The target is a 3'-5' exonuclease from Thiomicrorhabdus indica, possibly a single domain of it: MQIILYDTEFTAWEGSQERNWSLHWEYKEIIQFSAKKLHLTAQNFDLIDEFHTFVKPIKNVQLSNYIMELTKINQDQIEQGLSAQQLFSEIHQFSENFEVPMYSWGNDLHVLEETAHIHNICLKHLNSCDLRPIFEQFSINTNVSSGQLFKNFDIDLSIQEHNALDDTLSLYESLKQLHKQNPKKLVTLFTDESP

The starting binder is an antibody Fv: VH: QVQLLESGGGLVQPGGSLRLSCAASGFFFEFALFSWVRQAPGKGLEWVSGIYGPGSDTYYADSVKGRFTISRDNSKNTLYLQMNSLRAEDTAVYYCARSLDQLLIPHNLDYWGQGTLVTVSS VL: QSVLTQPPSASGTPGQRVTISCSGSSSIIGYLKVSWYQQLPGTAPKLLIYKNNNRPSGVPDRFSGSKSGTSASLAISGLQSEDEADYYCSAFVFNTYTYVFGGGTKLTVL

Here is the predicted structure of the unmutated complex.
Amino acid sequence: MQIILYDTEFTAWEGSQERNWSLHWEYKEIIQFSAKKLHLTAQNFDLIDEFHTFVKPIKNVQLSNYIMELTKINQDQIEQGLSAQQLFSEIHQFSENFEVPMYSWGNDLHVLEETAHIHNICLKHLNSCDLRPIFEQFSINTNVSSGQLFKNFDIDLSIQEHNALDDTLSLYESLKQLHKQNPKKLVTLFTDESP
Amino acid sequence: QVQLLESGGGLVQPGGSLRLSCAASGFFFEFALFSWVRQAPGKGLEWVSGIYGPGSDTYYADSVKGRFTISRDNSKNTLYLQMNSLRAEDTAVYYCARSLDQLLIPHNLDYWGQGTLVTVSS
Amino acid sequence: QSVLTQPPSASGTPGQRVTISCSGSSSIIGYLKVSWYQQLPGTAPKLLIYKNNNRPSGVPDRFSGSKSGTSASLAISGLQSEDEADYYCSAFVFNTYTYVFGGGTKLTVL
Repeated sequence: MQIILYDTEFTAWEGSQERNWSLHWEYKEIIQFSAKKLHLTAQNFDLIDEFHTFVKPIKNVQLSNYIMELTKINQDQIEQGLSAQQLFSEIHQFSENFEVPMYSWGNDLHVLEETAHIHNICLKHLNSCDLRPIFEQFSINTNVSSGQLFKNFDIDLSIQEHNALDDTLSLYESLKQLHKQNPKKLVTLFTDESP
Repeated sequence: QVQLLESGGGLVQPGGSLRLSCAASGFFFEFALFSWVRQAPGKGLEWVSGIYGPGSDTYYADSVKGRFTISRDNSKNTLYLQMNSLRAEDTAVYYCARSLDQLLIPHNLDYWGQGTLVTVSS
Repeated sequence: QSVLTQPPSASGTPGQRVTISCSGSSSIIGYLKVSWYQQLPGTAPKLLIYKNNNRPSGVPDRFSGSKSGTSASLAISGLQSEDEADYYCSAFVFNTYTYVFGGGTKLTVL
């Protein structure tokens, strides 16, 4: 079977999480997207495709100092990035017309939907699920960030938190450890979660 | 117009060192991803090394791992290959090649330099 | 190591259609996207086909690519003397972040 792991970074300001982006000028727009496509069976755990990109916001074009310091993403990277229309076109193609299920650490579907709404993009049939229940079935503490998840395993990674590529790498390497532990259980869990 | 110009090739004895340079122009260097690919006389293409990903992560073929170091200087728009402990089997034309893809993954090598010859001989 | 196998040579006459095969020895190759490179005598390689069947701008439409299972194919229709070159298939292996190249096929135009 095939699955996609993904993560996003998005615009934020100091206090945004506490306010839930509730100020009238505060928009949650994707500025970085990273995804890895896996071919997963009881015998195979193969990375078969991936992409990573920066994305240009339109409501808050200039990045805040807060988000630049948190993510280490700079304005030049954003200005060379995709438009949101191009991003969702690439996601549509990468997911094989949304047929391949997408998994994030938590509710990144909400971030995709908010960005799509701002750009008047229809995400009909997008299938995105939370990866945390899969890890919970292996008795892993999921009350951690995606960038810290790999520390539950004997994995030697040097990653920067709040970077969609590094956070997705942490998810990928952590999932690989579950596959090593019990590959049949893992495949069954993804089959049961897939609509 | 895109340009990649390799330099630094030449004759060197086994165990010696060379540093190759690849000067780039005509595109935004900081977002381009790069590889070195070599071709021994009368032989096929062999990928040697790459520098890609957001942190400029480096990758090497097993045949050169531990002896070769790829690096880039974004302020000079230049890619480098430091080659140490050279062996006769390293004799080849060395190409620098780029991948310029907004997806930031080097799915292919869309532009190649002209190459520089490295000869490792006693 | 990952192996992309090509015939060492191919030939045709002007106007013919010629195909060059590229087969992978591993099942993972069936999921990877294949690129093709043309190397004219004494020159650097040039990207000819990417993502199995796409042509970069400036590549004539008489060049086409296809892939089925672990086998990819480059087709050249309306063969011309200028097509005499070496042709390489390639894939990017995401497990290791490495390129693999086929051994190359020398195309002779008779």

Binder residues are marked HC (heavy chain) or LC (light chain) and numbered sequentially along each chain, without an antibody numbering scheme. Unmarked residues belong to the target. All structures and effects on binding come from computational prediction, and none has been measured.

The site centers on a strand running from Asp46 to Phe54, flanked by Lys36 and His39 and by helical residues including Gln77, Gln80 and Glu90. CDR-H3 lies along the His52 end of the strand, making backbone hydrogen bonds, while CDR-L1 and CDR-L3 cover the Ile48 end. CDR-H1 rests against the helical glutamines. Each design is compared with the parent sequence, meaning the best one so far.

The first design combines HC Pro54 to Tyr with LC Tyr31 to Phe and is predicted to improve binding. HC Pro54, in CDR-H2, has no stable contact, whereas the tyrosine reaches Phe54, Asn163 and Leu165. LC Phe31 gives up the hydroxyl that bonded to His39 but still lies against His39 and Ile48. The added heavy-chain contact may explain the gain, though the replacements are not tested separately. Both enter the parent sequence.

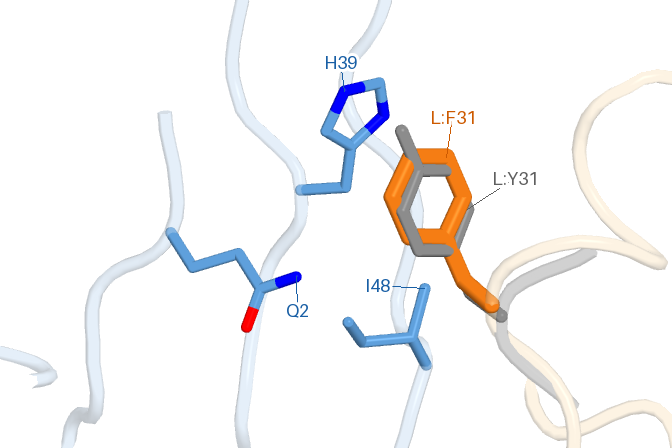
LC Tyr31 to Phe near Gln2, His39 and Ile48, with the old side chain in gray, the new one in orange and target residues in blue. These views use one predicted model apiece and draw its polar contacts as dashes; the text counts only contacts that most of the models share.

Changing LC Phe94 to Val and LC Asn95 to Gly is expected to reduce affinity sharply. The valine still meets Leu47 through Glu50, but offers less surface than an aromatic ring. The glycine only grazes Leu47, whose backbone the asparagine hydrogen-bonded. Looser packing, the missing bond and a more flexible CDR-L3 could all contribute, and neither replacement is kept.

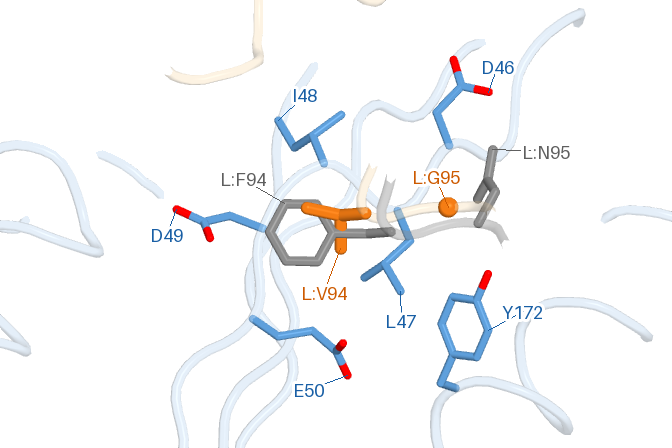
LC Phe94 to Val and LC Asn95 to Gly beside Asp46 through Glu50 and Tyr172.

HC Gly55 to Asn, made alone, is favored by the calculation. The glycine has no lasting contact, and the asparagine merely brushes Leu165. Its neighbor HC Tyr54, however, gains contact with His52 and a hydrogen bond to Asn163. The benefit may therefore be indirect, perhaps because asparagine restricts CDR-H2 more than glycine does. HC Asn55 joins the parent sequence.

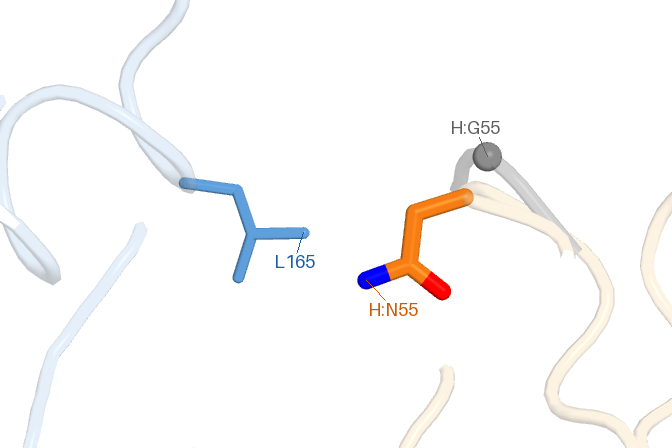
HC Gly55 to Asn next to Leu165.

A design with LC Leu32 to Asn and LC Phe94 to Leu is far inferior by the score. In the parent sequence, both original side chains cover the hydrophobic Ile48, and the ring also spans Leu47, Asp49 and Glu50. The new complex cannot be modelled reliably, so its contacts are unknown. Removing nonpolar surface from this patch is a plausible cause, and the design is dropped.

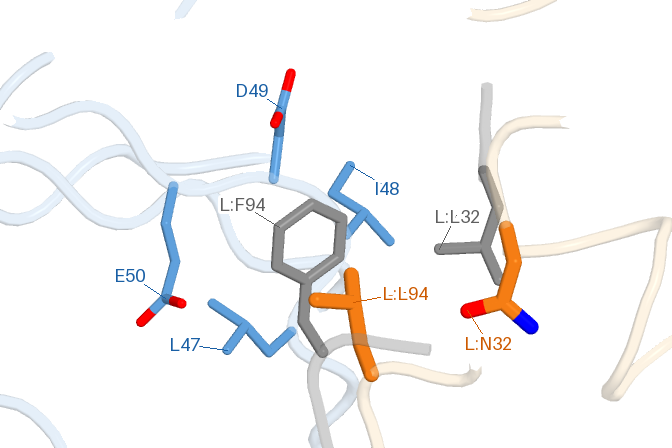
LC Leu32 to Asn and LC Phe94 to Leu, shown with Leu47 through Glu50.

Pairing LC Leu32 to Lys with LC Asn95 to Pro is predicted to impair binding severely. The lysine only skims Leu47 and Ile48, and its charge is a poor match for them. The proline cannot donate the hydrogen bond to the Leu47 backbone. HC Gln102 gains a bond to the Gln80 backbone, but packing is lost at Asp46, Phe51 and Phe54, suggesting a disturbance across the site. The parent sequence stands.

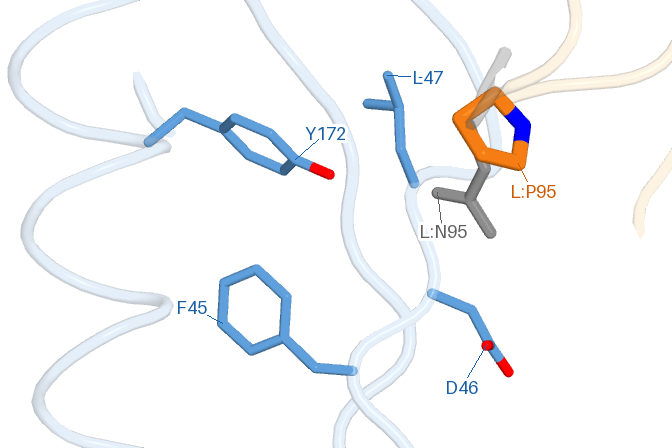
LC Asn95 to Pro near Phe45, Asp46, Leu47 and Tyr172.

With HC Ile105 to Val and HC His107 to Glu, predicted affinity is essentially unchanged. Valine, also branched and nonpolar, preserves the contacts with Glu50 and Phe51. The glutamate replaces a hydrogen bond to Asp49 with a nearby like charge, which would ordinarily be unfavorable. A new bond from LC Asn95 to Asp46 may compensate. With no clear gain, neither replacement is adopted.

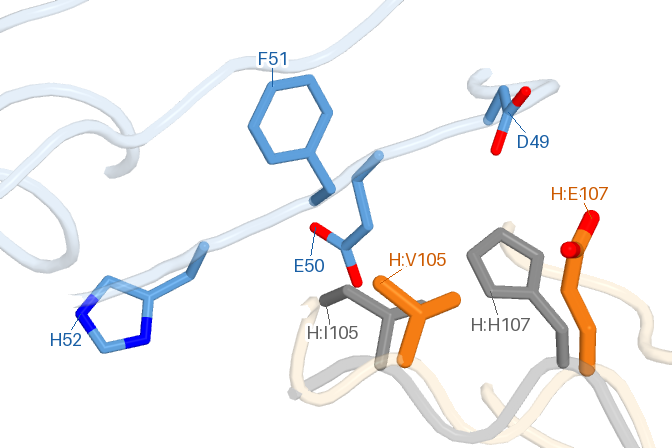
HC Ile105 to Val and HC His107 to Glu along Asp49 through His52.

The calculation strongly disfavors HC Phe31 to Trp together with LC Tyr97 to Phe. The tryptophan touches the same Phe54, Gln77 and Gln80 as before, so its extra bulk finds no new partner. LC Phe97, lacking the hydroxyl, loses the hydrogen bond to Glu50 and most of its contact there. The bond from HC Tyr54 to Asn163 also disappears. The missing hydroxyl is a likely contributor, but a cost from tryptophan cannot be excluded. Both are discarded.

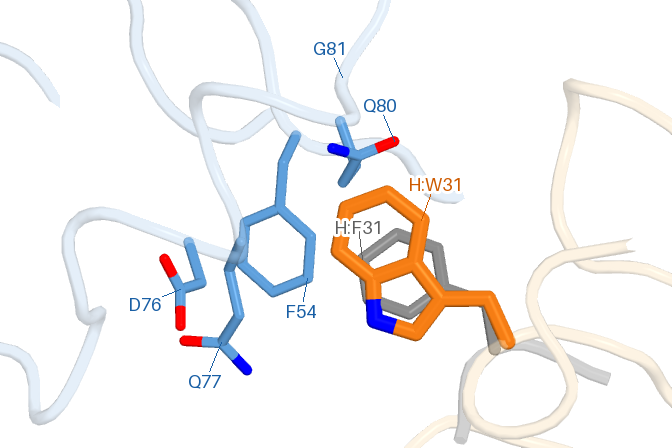
HC Phe31 to Trp among Phe54, Asp76, Gln77, Gln80 and Gly81.

HC Tyr54 to Gln with LC Asn95 to Phe is expected to reduce affinity greatly. This removes the ring contacting His52, Phe54, Asn163 and Leu165, along with the amide that bonds to the Leu47 backbone. No dependable binding geometry emerges, so the loss cannot be traced to either position. The parent sequence is retained.

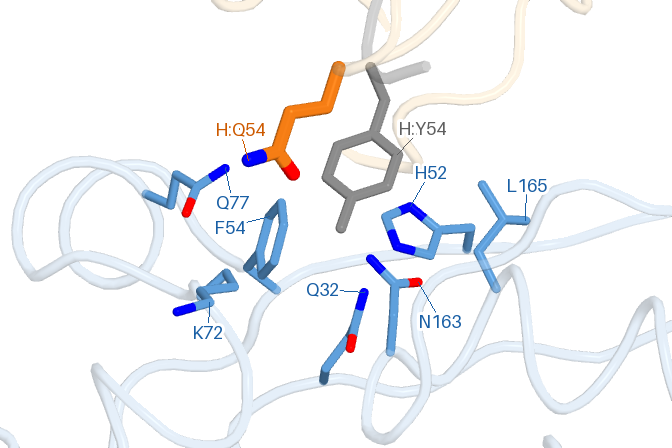
HC Tyr54 to Gln, with surrounding residues including His52, Phe54, Asn163 and Leu165.

Replacing LC Ile28 with Thr and LC Phe94 with Gly gives a design that is much inferior by the score. The isoleucine normally rests on Asp46, and glycine leaves no side chain to cover Leu47 through Glu50. Again the placement of the binder is too uncertain to interpret. Valine, leucine and glycine at LC position 94 all accompany large predicted losses, which points to a need for the ring, although each comes with another replacement. Nothing is carried forward.

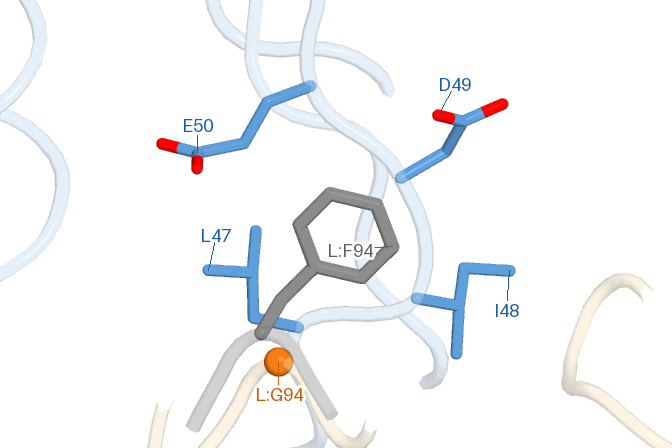
LC Phe94 to Gly opposite Leu47 through Glu50.

HC Glu30 to Pro combined with HC Tyr54 to Glu is expected to enhance affinity. Neither new residue holds a steady contact, and all of the tyrosine's interactions are gone. Elsewhere, HC Phe28 gains Asp76, LC Asn95 bonds to Asp46, and LC Tyr97 bonds to Lys36. Proline might stiffen CDR-H1, but the contacts at the replaced positions do not explain the gain. Tyrosine is evidently dispensable at HC position 54, which casts more suspicion on LC Asn95 to Phe in the earlier design with HC Gln54. Both replacements enter the parent sequence.

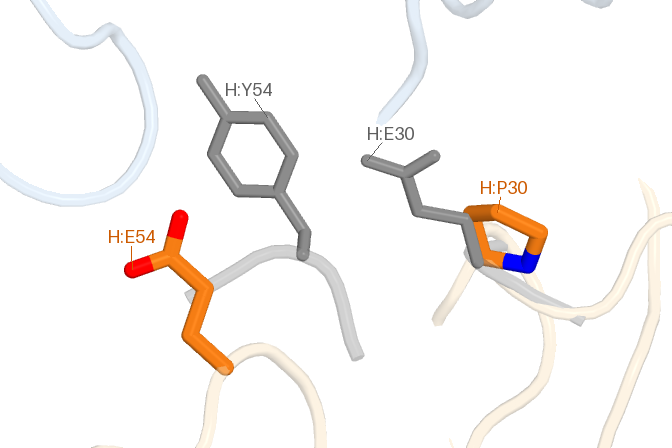
HC Glu30 to Pro and HC Tyr54 to Glu, with the old binder laid onto the new pose and no target residue close enough to draw.

HC Phe31 to Val plus HC Leu103 to Ile is disfavored by the calculation. The smaller valine keeps Gln80 but no longer reaches Phe54 or Gln77. The isoleucine still meets Phe51 and Glu90, yet the backbone hydrogen bond with His52 is lost, possibly because branching close to the main chain alters the loop. The recently gained contacts with Asp76 and Asp46 also vanish, and the design is set aside.

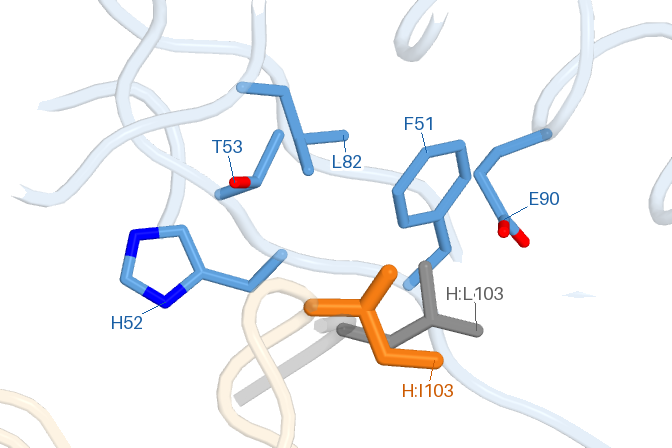
HC Leu103 to Ile beside Phe51, His52, Thr53, Leu82 and Glu90.

A design carrying HC Leu104 to Asp and LC Tyr97 to Lys is predicted to impair binding greatly. The aspartate leaves the leucine's place on His52, Thr53 and Phe54 and touches Leu165 instead. The lysine forms a salt bridge with Glu50, but loses the tyrosine's packing there and its bond to Lys36. Heavy-chain contacts with Asp76 and Phe54 also go, as does the backbone bond from HC Gln102 to Thr53. Neither replacement is kept.

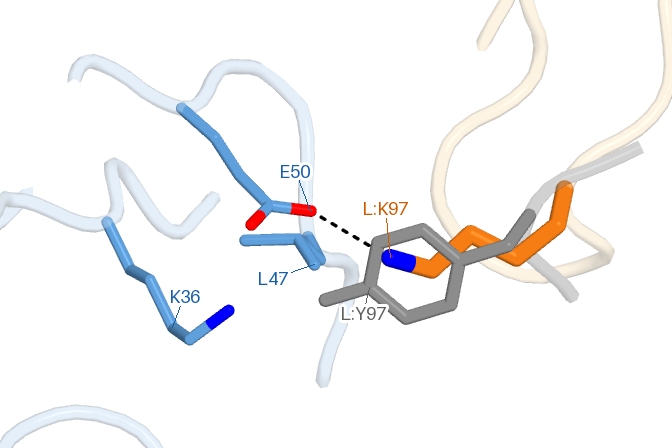
LC Tyr97 to Lys near Lys36, Leu47 and Glu50.

LC Tyr97 to Lys by itself is also strongly disfavored, so this replacement suffices for a large predicted loss. The salt bridge with Glu50 forms again, but the positive charge sits close to Lys36. HC Glu54 gains a bond to Asn163, while HC Phe28 loses Asp76. Tyrosine probably suits this spot because its ring packs on Glu50 and its neutral hydroxyl can bond to either charge, a combination that neither lysine nor phenylalanine offers. It stays in the parent sequence.

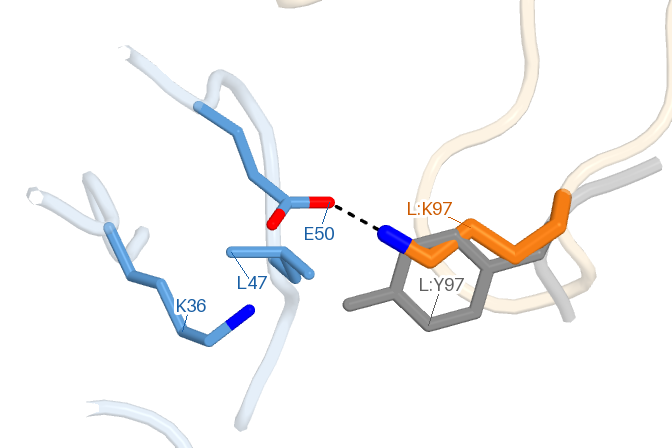
The single replacement LC Tyr97 to Lys, with Lys36, Leu47 and Glu50.

HC Ile105 to Pro and HC His107 to Lys together are far inferior by the score. The lysine makes a salt bridge with Asp49 and bonds to the Glu50 backbone, but the proline keeps only Glu50, losing Phe51 and His52. The binder shifts, and CDR-H1 loses contacts with Phe54, Asp76 and Gln80. Proline may distort CDR-H3 where valine did not, though its effect is not isolated. The design is not adopted.

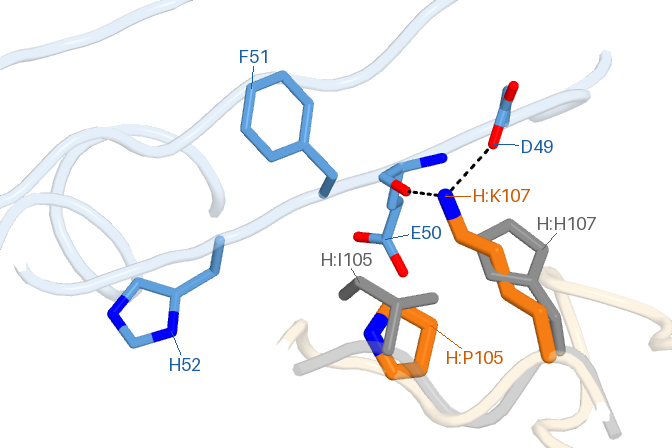
HC Ile105 to Pro and HC His107 to Lys facing Asp49 through His52.

Combining HC Leu103 to Ile with HC Leu104 to Asp is expected to reduce affinity. The isoleucine loses Phe51, Glu90 and the backbone bond, making only glancing contact with His52 and Leu82. The aspartate has no stable partner, consistent with a charged group fitting poorly on this largely aromatic surface. HC Phe28 again loses Asp76, and the parent sequence is unchanged.

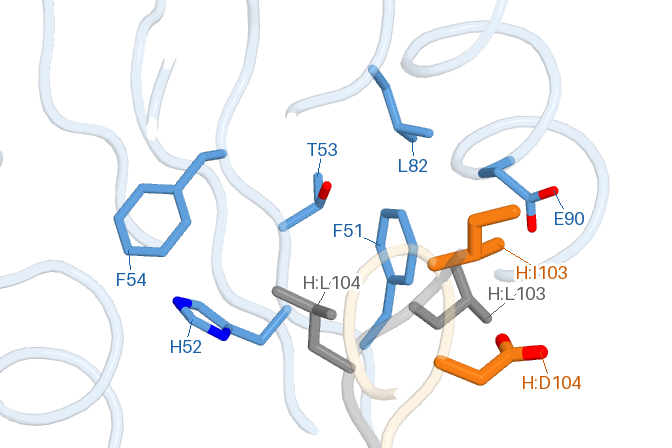
HC Leu103 to Ile and HC Leu104 to Asp near Phe51 through Phe54, Leu82 and Glu90.

The best design overall carries HC Glu30 to Pro, HC Pro54 to Glu, HC Gly55 to Asn and LC Tyr31 to Phe. It is far superior to the start by the score, and its interface is modelled with confidence.

Its sequence is: VH: QVQLLESGGGLVQPGGSLRLSCAASGFFFPFALFSWVRQAPGKGLEWVSGIYGENSDTYYADSVKGRFTISRDNSKNTLYLQMNSLRAEDTAVYYCARSLDQLLIPHNLDYWGQGTLVTVSS VL: QSVLTQPPSASGTPGQRVTISCSGSSSIIGFLKVSWYQQLPGTAPKLLIYKNNNRPSGVPDRFSGSKSGTSASLAISGLQSEDEADYYCSAFVFNTYTYVFGGGTKLTVL

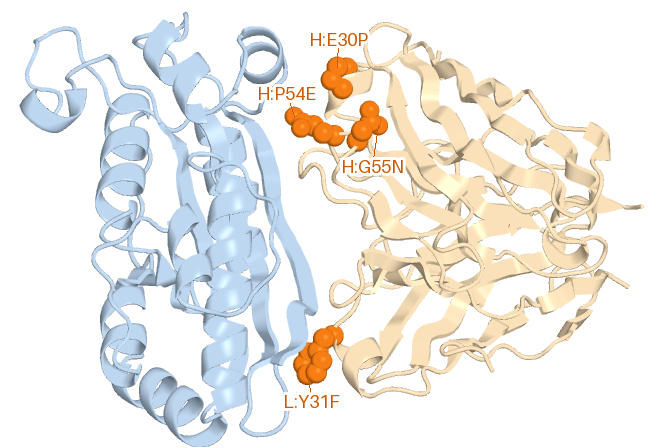
The whole final complex, with the target in pale blue, the binder in pale orange and side chains that differ from the start as orange spheres.

For this target, the predictions favor close, largely nonpolar coverage of the strand from Asp46 to Phe54. At one end, that means an aromatic ring at LC Phe94, with LC Leu32 and LC Phe31 over Ile48. At the other, it means HC Leu103 and HC Leu104, a branched nonpolar residue at HC position 105, and intact backbone bonds to His52 and Thr53. HC Phe28 and HC Phe31 extend the coverage to the helix bearing Gln80. The favored polar contacts are LC Asn95 to the Leu47 backbone and LC Tyr97 to both Lys36 and Glu50. The LC Lys33 salt bridge with Asp49 is retained but untested.

The calculations argue against shrinking the central aromatic residues, placing charges on nonpolar patches, putting proline at LC position 95 or HC position 105, and trading packing for a salt bridge. Most of this evidence comes from paired replacements, with only lysine at LC position 97 shown to be disfavored on its own. The predicted gains come from the rim of the interface, with the CDR-H3 and CDR-L3 sequences left intact.